A minibinder against a Rhodocytophaga aerolata lipocalin

The binder covers a broad stretch of beta strands on its target, a lipocalin family protein from Rhodocytophaga aerolata, along with neighboring loops and a little helix. This surface mixes aromatic and aliphatic side chains with many acidic ones. The binder has 63 residues and presents two helices to it.

Target sequence: MKNFRLLAITLSLLTFFSACKKDDAPIKTKTKSEMISSTSGKQWKLVASTVTYIQDGETETDNMLEDYEACELDDLYIMFADKKYEEREGASKCDPTDSDLMNSGTWELRNNDTELVFTVNGNELVYKVLEISESSIKVEDSLTLADGDKLIFTETYKAQ

Starting binder: QSRRYRFFFKKLLKFLLRLGFKFYDISDTGPPTFELVKLFVKFMEIVIFFGDKWFFRYKRRDR

A model of the two together, with the target as the first chain:
């Protein structure tokens, strides 16, 4: 009798999960890598930048985006399906003599898609992933000072 | 490229000034030498962090 009750509860939970599945033809879901990149290069722009300051248990957050110049805000961050990465000038150049290509390297998602890593000029820039969707990338980087105070930098990019 | 380096340094300076007001209590003007040293150390840690992330990235791109 006790085992029958446990079996019935387990079967109900399994039935509940099965009832949430469609029995139609399989629909392949995109990986996070497929969401953020494309063969022709998926383009992203910075739309939010903040710093959160933690000192003695107190927190405070400042908007860093307002410190960017207009020519920097139209920069394009381009993610290719073959793991190539480019930074390019957008509609306006900060220096009219500069080339359109500002930087290049590779990208990779690491640690079960929890880390977004850019390799540029032989250096890895590792960011913690807060959100990845077709339209949004949100990442975090942090600095813990020697006295234990902490700075948390958060950036949000939108697909173009 | 020189404008982008100036823009980077401008942002870094504004950020350090903003944090200086948060880190240092101007109303507490007691013996400030120790507090100023602590602030300077924090600024150097932040400058190194940004330099490694931003300045090094752009500078090495030209190579």
């Amino acid at each position: 009798m006790k085992n029958f009750r446990l079996l019935a509860i387990t079967l109900s939970l399994l039935t509940f999960f099965s009832a949430c599945k469609k029995d139609d033809a399989p629909i392949k879901t995109k990986t996070k890598s497929e969401m953020i990149s494309s063969t022709s290069g998926k383009q992203w722009k910075l739309v939010a930048s903040t710093v959160t300051y933690i000192q003695d248990g107190e927190t405070e957050t400042d908007n860093m985006l307002e410190d960017y110049e207009a020519c920097e805000l139209d920069d394009l961050y381009i993610m290719f399906a073959d793991k190539k990465y480019e930074e390019r000038e957008g509609a306006s150049k900060c220096d009219p003599t500069d080339s359109d290509l500002m930087n290049s390297g590779t990208w990779e998602l690491r640690n079960n898609d929890t880390e977004l890593v850019f390799t540029v000029n032989g250096n890895e820039l590792v960011y913690k992933v807060l959100e990845i969707s077709e339209s949004s990338i949100k990442v975090e980087d942090s600095l813990t000072l020697a006295d234990g105070d902490k700075l948390i930098f958060t950036e949000t990019y939108k697909a173009q | 490229q020189s404008r982008r380096y100036r823009f980077f340094f401008k942002k870094l300076l504004k950020f350090l000034l903003r944090l200086g007001f948060k880190f240092y209590d101007i109303s507490d003007t007691g013996p400030p030498t120790f507090e100023l040293v602590k602030l300077f150390v924090k600024f150097m840690e932040i400058v190194i962090f940004f330099g490694d992330k931003w300045f090094f990235r752009y500078k090495r791109r030209d190579r």

All structures and effects described here are predictions from a structural model, plausible but untested by experiment. Each mutant carries one or two swaps in the binder and is compared with the current lead, initially the starting design.

1. R61K changes a residue in the binder's tail that rests on target M102 and hydrogen bonds to its backbone. Predicted binding after the swap remains comparable, and the lead is unchanged. The lysine finds no lasting partner, which suggests that the arginine's contact contributes little in this design.

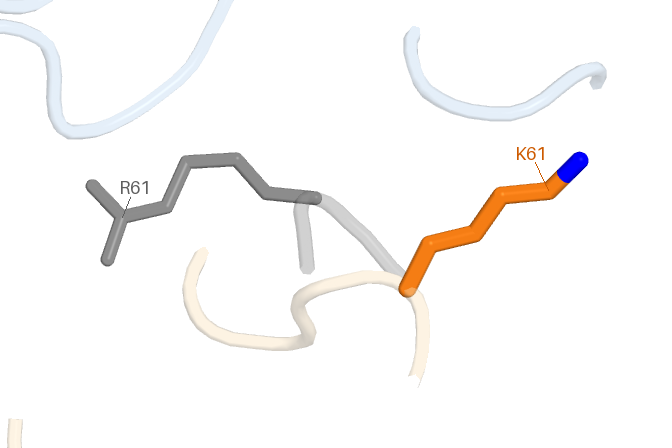
R61K with the old binder overlaid on the new pose, old side chain gray and new one orange; target residues, blue in these close-ups, are too distant to appear here. These views use one predicted model apiece and draw its polar contacts as dashes; the text follows the consensus of the predictions, so the two can differ.

2. R18E reverses a charge in the first helix, where the arginine forms a salt bridge with target D67. With R18E, the binder is predicted to grip the target worse. The glutamate makes no stable contact, and the pose shifts. A negative charge probably sits poorly beside so acidic a surface.

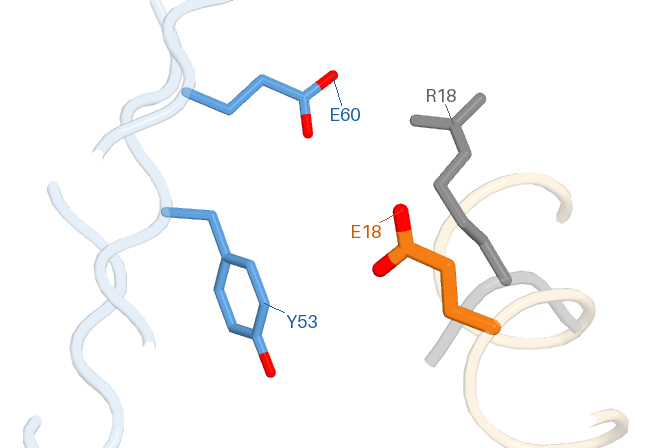
R18E near target Y53 and E60, with the old binder overlaid on the new pose.

3. K14P replaces the first helix's other salt bridge partner for target D67. Checked in silico, it looks like a downgrade. The proline holds no target residue, and the binder moves, rearranging the contacts of its R3 and R4. Proline both removes the charge and lacks the backbone NH that a helix needs, so either could be responsible.

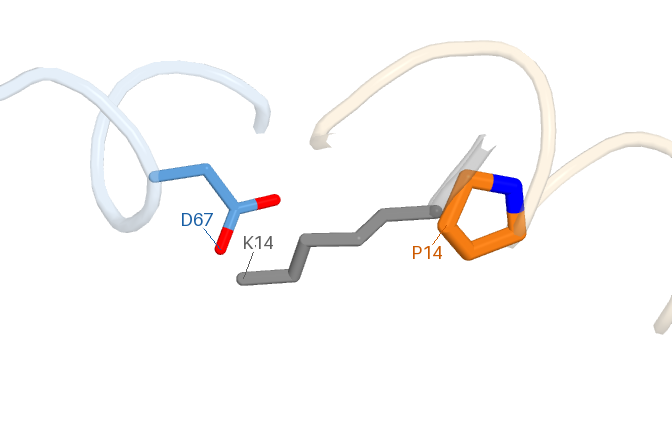
K14P beside target D67.

4. K11Q and E45I alter both helices. Binder K11 lies against target D67 and Y68 and pairs with E72, while binder E45 touches target L145 and hydrogen bonds to the backbone of A146. Predicted binding under these swaps is severely impaired. No reliable pose emerges, so there are no new contacts to read. The lost positive charge is a suspect, but the two swaps cannot be separated.

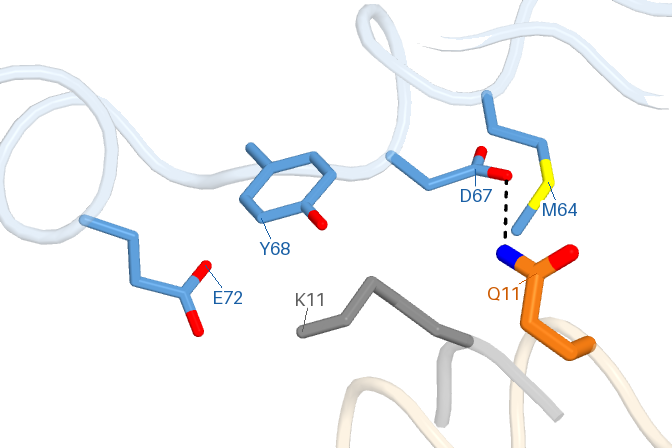
K11Q among target M64, D67, Y68 and E72.

5. K11A alone trims the same lysine, the partner of target D67, Y68 and E72, to a methyl group. Predicted binding deteriorates, and again the model cannot place the binder with confidence. Position 11 itself therefore matters, probably because a long, positive side chain can lie along the tyrosine and still reach the glutamate.

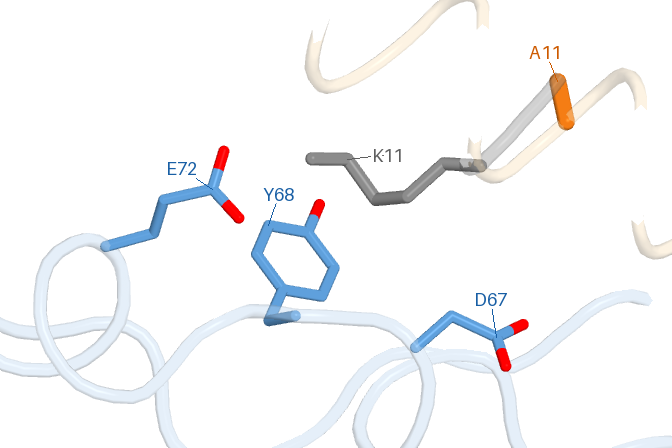
K11A near target D67, Y68 and E72, with the mutant overlaid on the earlier design's pose.

6. F56K replaces an aromatic ring in the second helix that rests on target N123. With F56K, the binder is expected to grip better, and this mutant becomes the current lead. The lysine keeps the N123 contact, adds a backbone hydrogen bond to it, and reaches target L125. A flexible, charged chain may suit this polar spot better than a ring, and it adds positive charge opposite an acidic target, although it forms no salt bridge.

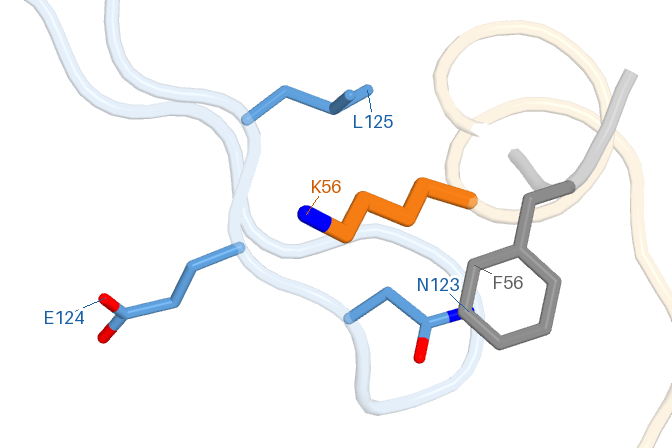
F56K beside target N123, E124 and L125, with the old binder overlaid on the new pose.

7. K10S and K53F each replace a lysine in a salt bridge, binder K10 with target E69 and binder K53 with target D141. In silico, the pair looks like a major downgrade. The serine has no lasting contact, the phenylalanine settles on target F153, and the binder takes a different pose. The two charge pairs may help fix its orientation, though their separate shares are unknown.

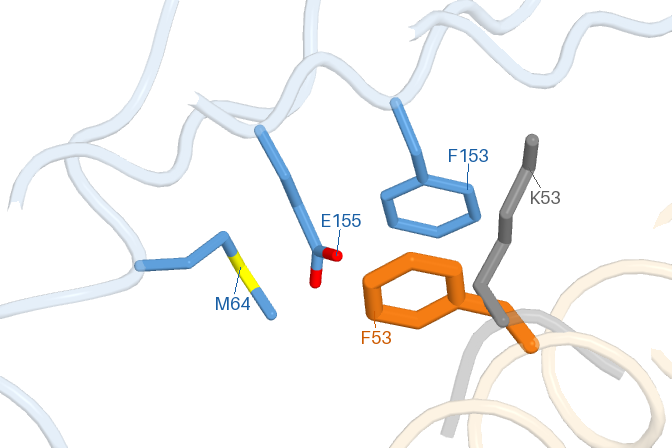
K53F near target M64, F153 and E155, with the old binder overlaid on the new pose.

8. F49G and R57M both fall in the second helix. Binder F49 covers target D141, S142, L143 and F153. Binder R57 pairs with target E87, lies on L125 and makes a backbone hydrogen bond to N103. Predicted binding under these swaps is impaired. The pose shifts, and the glycine only grazes target L143. The methionine touches target V120 and L125 and makes a backbone hydrogen bond to N121, but cannot form the salt bridge. Lost packing, lost charge and glycine's weak helix preference could all contribute.

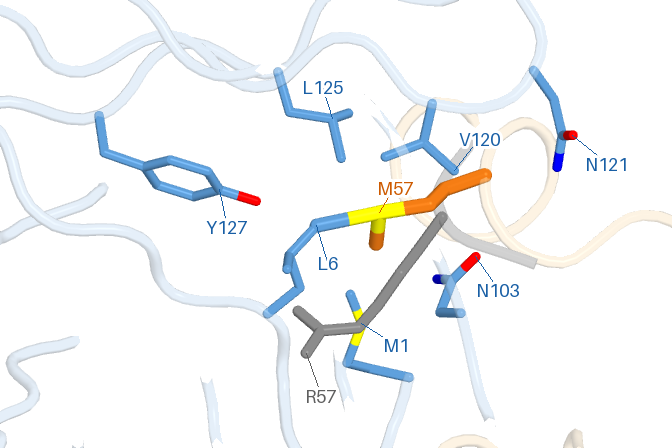
R57M with target residues including N103, V120, N121, L125 and Y127.

9. K11R and F23R put two arginines into the first helix. Binder K11 contacts target D67, Y68 and E72, and binder F23 rests on target Y53 and Q55. Predicted binding improves, and both swaps join F56K in the current lead. R11 retains the lysine's contacts and adds target M64. R23 forms salt bridges with target E58 and E60 and hydrogen bonds to the backbone of T59. Elsewhere, binder F8 and L12 meet target F153, while binder K10 and R18 give up their bridges to target E69 and D67. Arginine's reach and charge seem to suit both acidic sites, but neither swap can be credited alone.

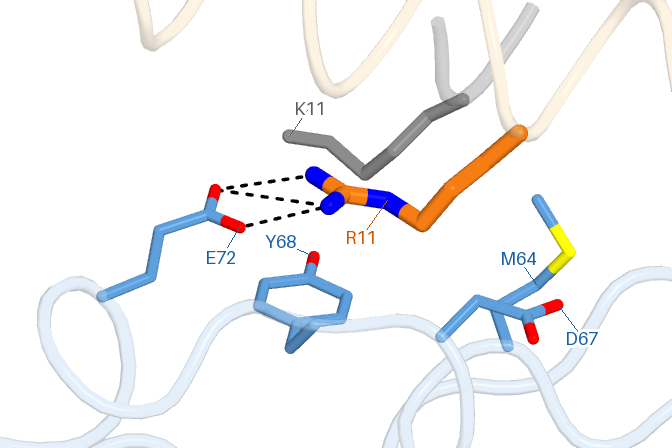
K11R among target M64, D67, Y68 and E72.

10. K59F changes a tail lysine that only brushes target N121 and N123. With K59F, the binder is predicted to grip about the same, and the swap is not kept. Residue 59 gains a backbone hydrogen bond to target N123, while binder Y58 loses its hold on target E87. The ring finds no packing partner, so this looks like an even exchange at the margin of the interface.

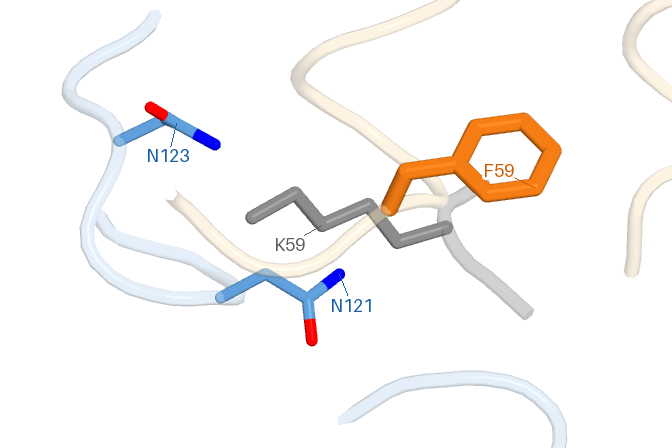
K59F beside target N121 and N123.

11. F8Q and G20N lie in the first helix, where binder F8 touches target F153 and binder G20 has no regular partner. Checked in silico, they look like a downgrade. Neither new residue engages the target steadily, and binder R18 loses a salt bridge to target D62. The missing aromatic contact may matter, or asparagine may fit poorly where glycine stood. The contacts do not settle which.

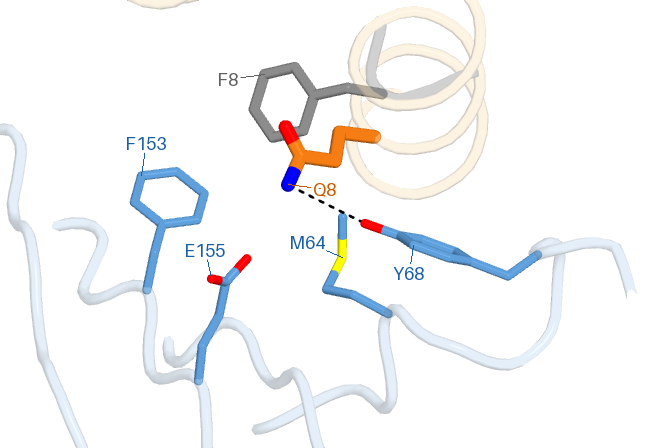
F8Q near target M64, Y68, F153 and E155.

12. L19M and K59L replace a first-helix leucine lying on target Y53 and E60 and the tail lysine that skims target N121 and N123. Predicted binding under these swaps is impaired. The methionine keeps only Y53, and the new leucine makes a backbone hydrogen bond to N123. Since phenylalanine at 59 is tolerated in this same lead, suspicion leans toward a poorer fit at 19, though L19M is not tested alone.

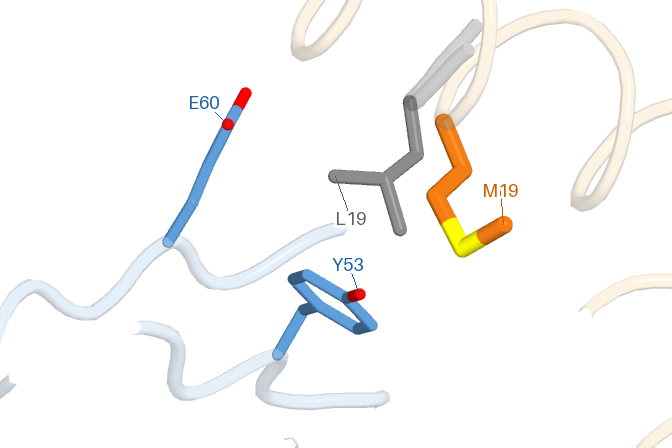
L19M beside target Y53 and E60.

13. R23M and I46Q change one residue in each helix. Binder R23 holds target E58, E60 and the T59 backbone, and binder I46 sits on target L145 and L151. Predicted binding deteriorates sharply, leaving no dependable pose. One swap takes a charge away from glutamates and the other sets a polar amide against leucines, so each is a plausible mismatch.

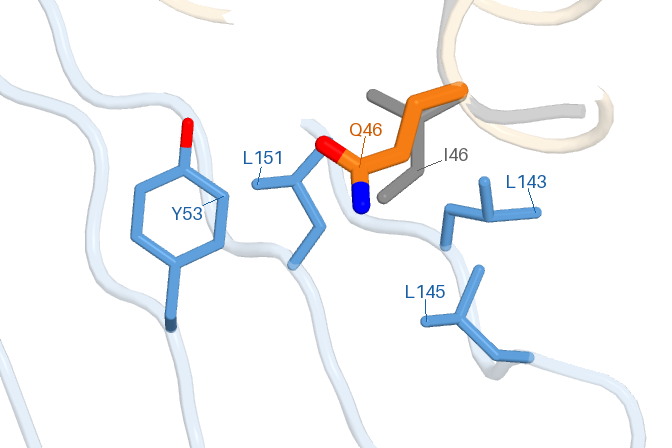
I46Q near target Y53, L143, L145 and L151.

14. F7R and F8Q replace adjacent rings in the first helix. Binder F7 lies against target E69, E72 and C94, and binder F8 against target F153. With these swaps, the binder is expected to grip better, and both enter the current lead. R7 bridges to target E69 and E72, rests on Y68 and hydrogen bonds to the D67 backbone, while Q8 touches target M64. Binder W54 now meets target F153, and binder R4 leaves target D75 and E89 for Y77 and E155. Arginine probably complements the acids that the ring merely touched. F8Q also appears in the unfavorable mutant 11, so its effect may depend on its neighbors, or F7R may outweigh it.

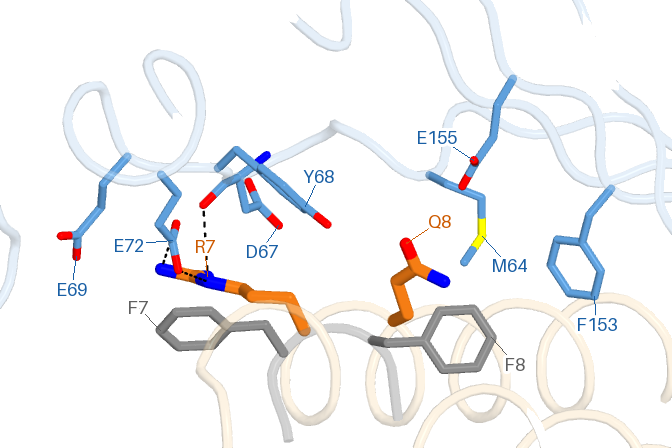
F7R and F8Q with target M64, D67, Y68, E69, E72, F153 and E155.

15. L16V shortens a first-helix residue with no regular target contact, and K59F replaces the tail lysine, which now grazes target M102 and N103. In silico, this looks like a major downgrade. The valine makes no lasting contact, residue 59 again forms a backbone hydrogen bond to target N123, and the pose shifts. Binder R4 returns from target Y77 and E155 to D75 and E89. Beta-branched valine may unsettle the helix, but K59F is known to be neutral only in an earlier lead and cannot be cleared.

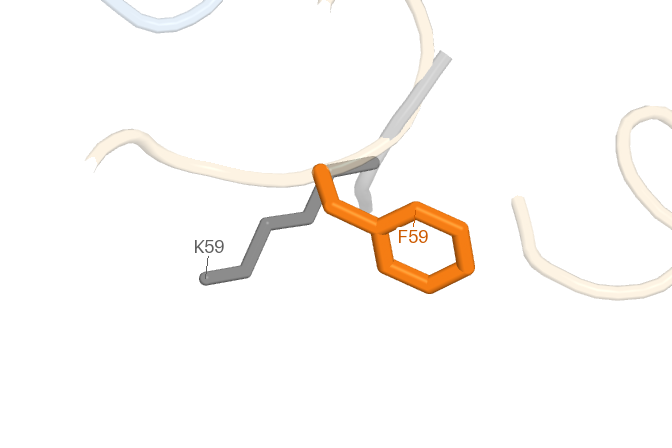
L16V and K59F mutant, centered on K59F with the old binder overlaid on the new pose and no target residue close enough to draw.

16. R4L replaces the first-helix arginine that hydrogen bonds to target Y77 and Y157 and pairs with E155. Predicted binding under R4L is severely impaired. The leucine makes only glancing contact with target E72 and M102, and binder R7 loses its hold on target Y68 and the D67 backbone. This single swap marks R4 as a likely anchor, since leucine offers neither the charge nor the hydrogen bond donors that the site uses.

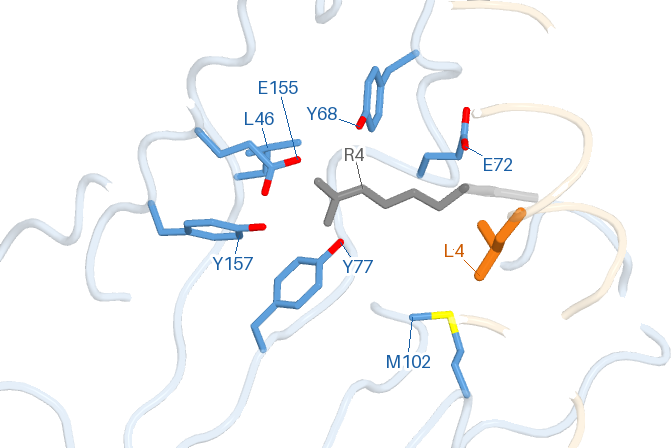
R4L with target residues including E72, Y77, M102, E155 and Y157.

17. L19I alters the leucine on target Y53 and E60. R60P replaces a tail arginine that bridges to target E89 and D98, lies on M102 and hydrogen bonds to the S99 backbone. Predicted binding deteriorates. The isoleucine keeps both of the leucine's partners, whereas the proline has no stable contact, and binder R61 loses its backbone hydrogen bond with target M102. The tail's lost network is the likelier cause, although a cost from isoleucine cannot be excluded.

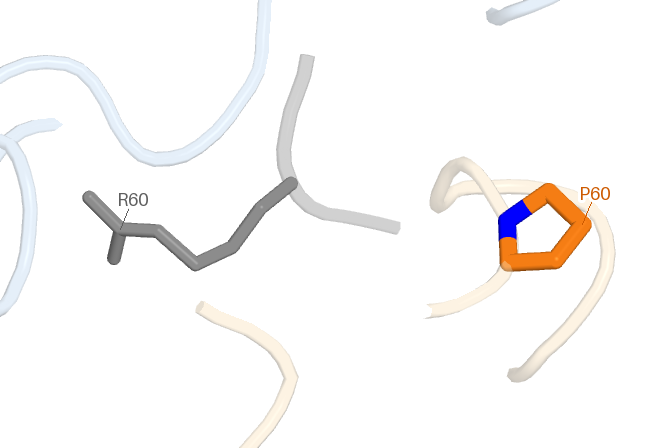
R60P with the old binder overlaid on the new pose and no target residue close enough to draw.

The best design overall is mutant 14, which carries F7R, F8Q, K11R, F23R and F56K. It is predicted to bind far better than the starting design, and its interface is modelled with confidence.

Final binder: QSRRYRRQFKRLLKFLLRLGFKRYDISDTGPPTFELVKLFVKFMEIVIFFGDKWFKRYKRRDR

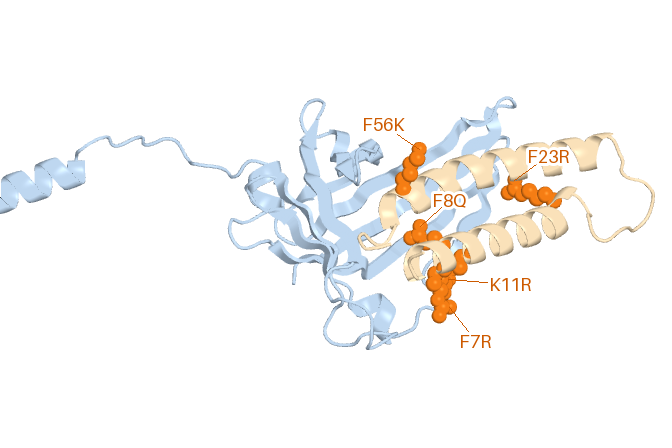
The final complex, with the target pale blue, the binder pale orange and the side chains that differ from the start as orange spheres.

For this target, the predictions favor a hydrophobic center flanked by long, positive side chains. The center uses binder L12, F15, L19, I46, F49, F50 and W54 to cover target V51, Y53, L143, L145, L151 and F153, although none of these binder positions is tested alone.

Single swaps give the firmest guidance. They favor arginine at binder position 4, facing target Y77, E155 and Y157, long basic residues at 11 and 18, and lysine over phenylalanine at 56. Paired swaps also support arginine at 7, facing target E69 and E72, and at 23, which in the final model hydrogen bonds to target Q55. On similarly shared evidence, binder K53, R57 and R60 are worth keeping opposite target D141, E87 and the E89 and D98 pair. Positions 59 and 61 each tolerate a swap in earlier leads.

The predictions disfavor reversing or removing the charges that meet the target's acids, and putting proline in place of a contacting residue. More tentatively, they count against small or polar residues in the hydrophobic center, and against assuming that a residue with no target contact is free to change.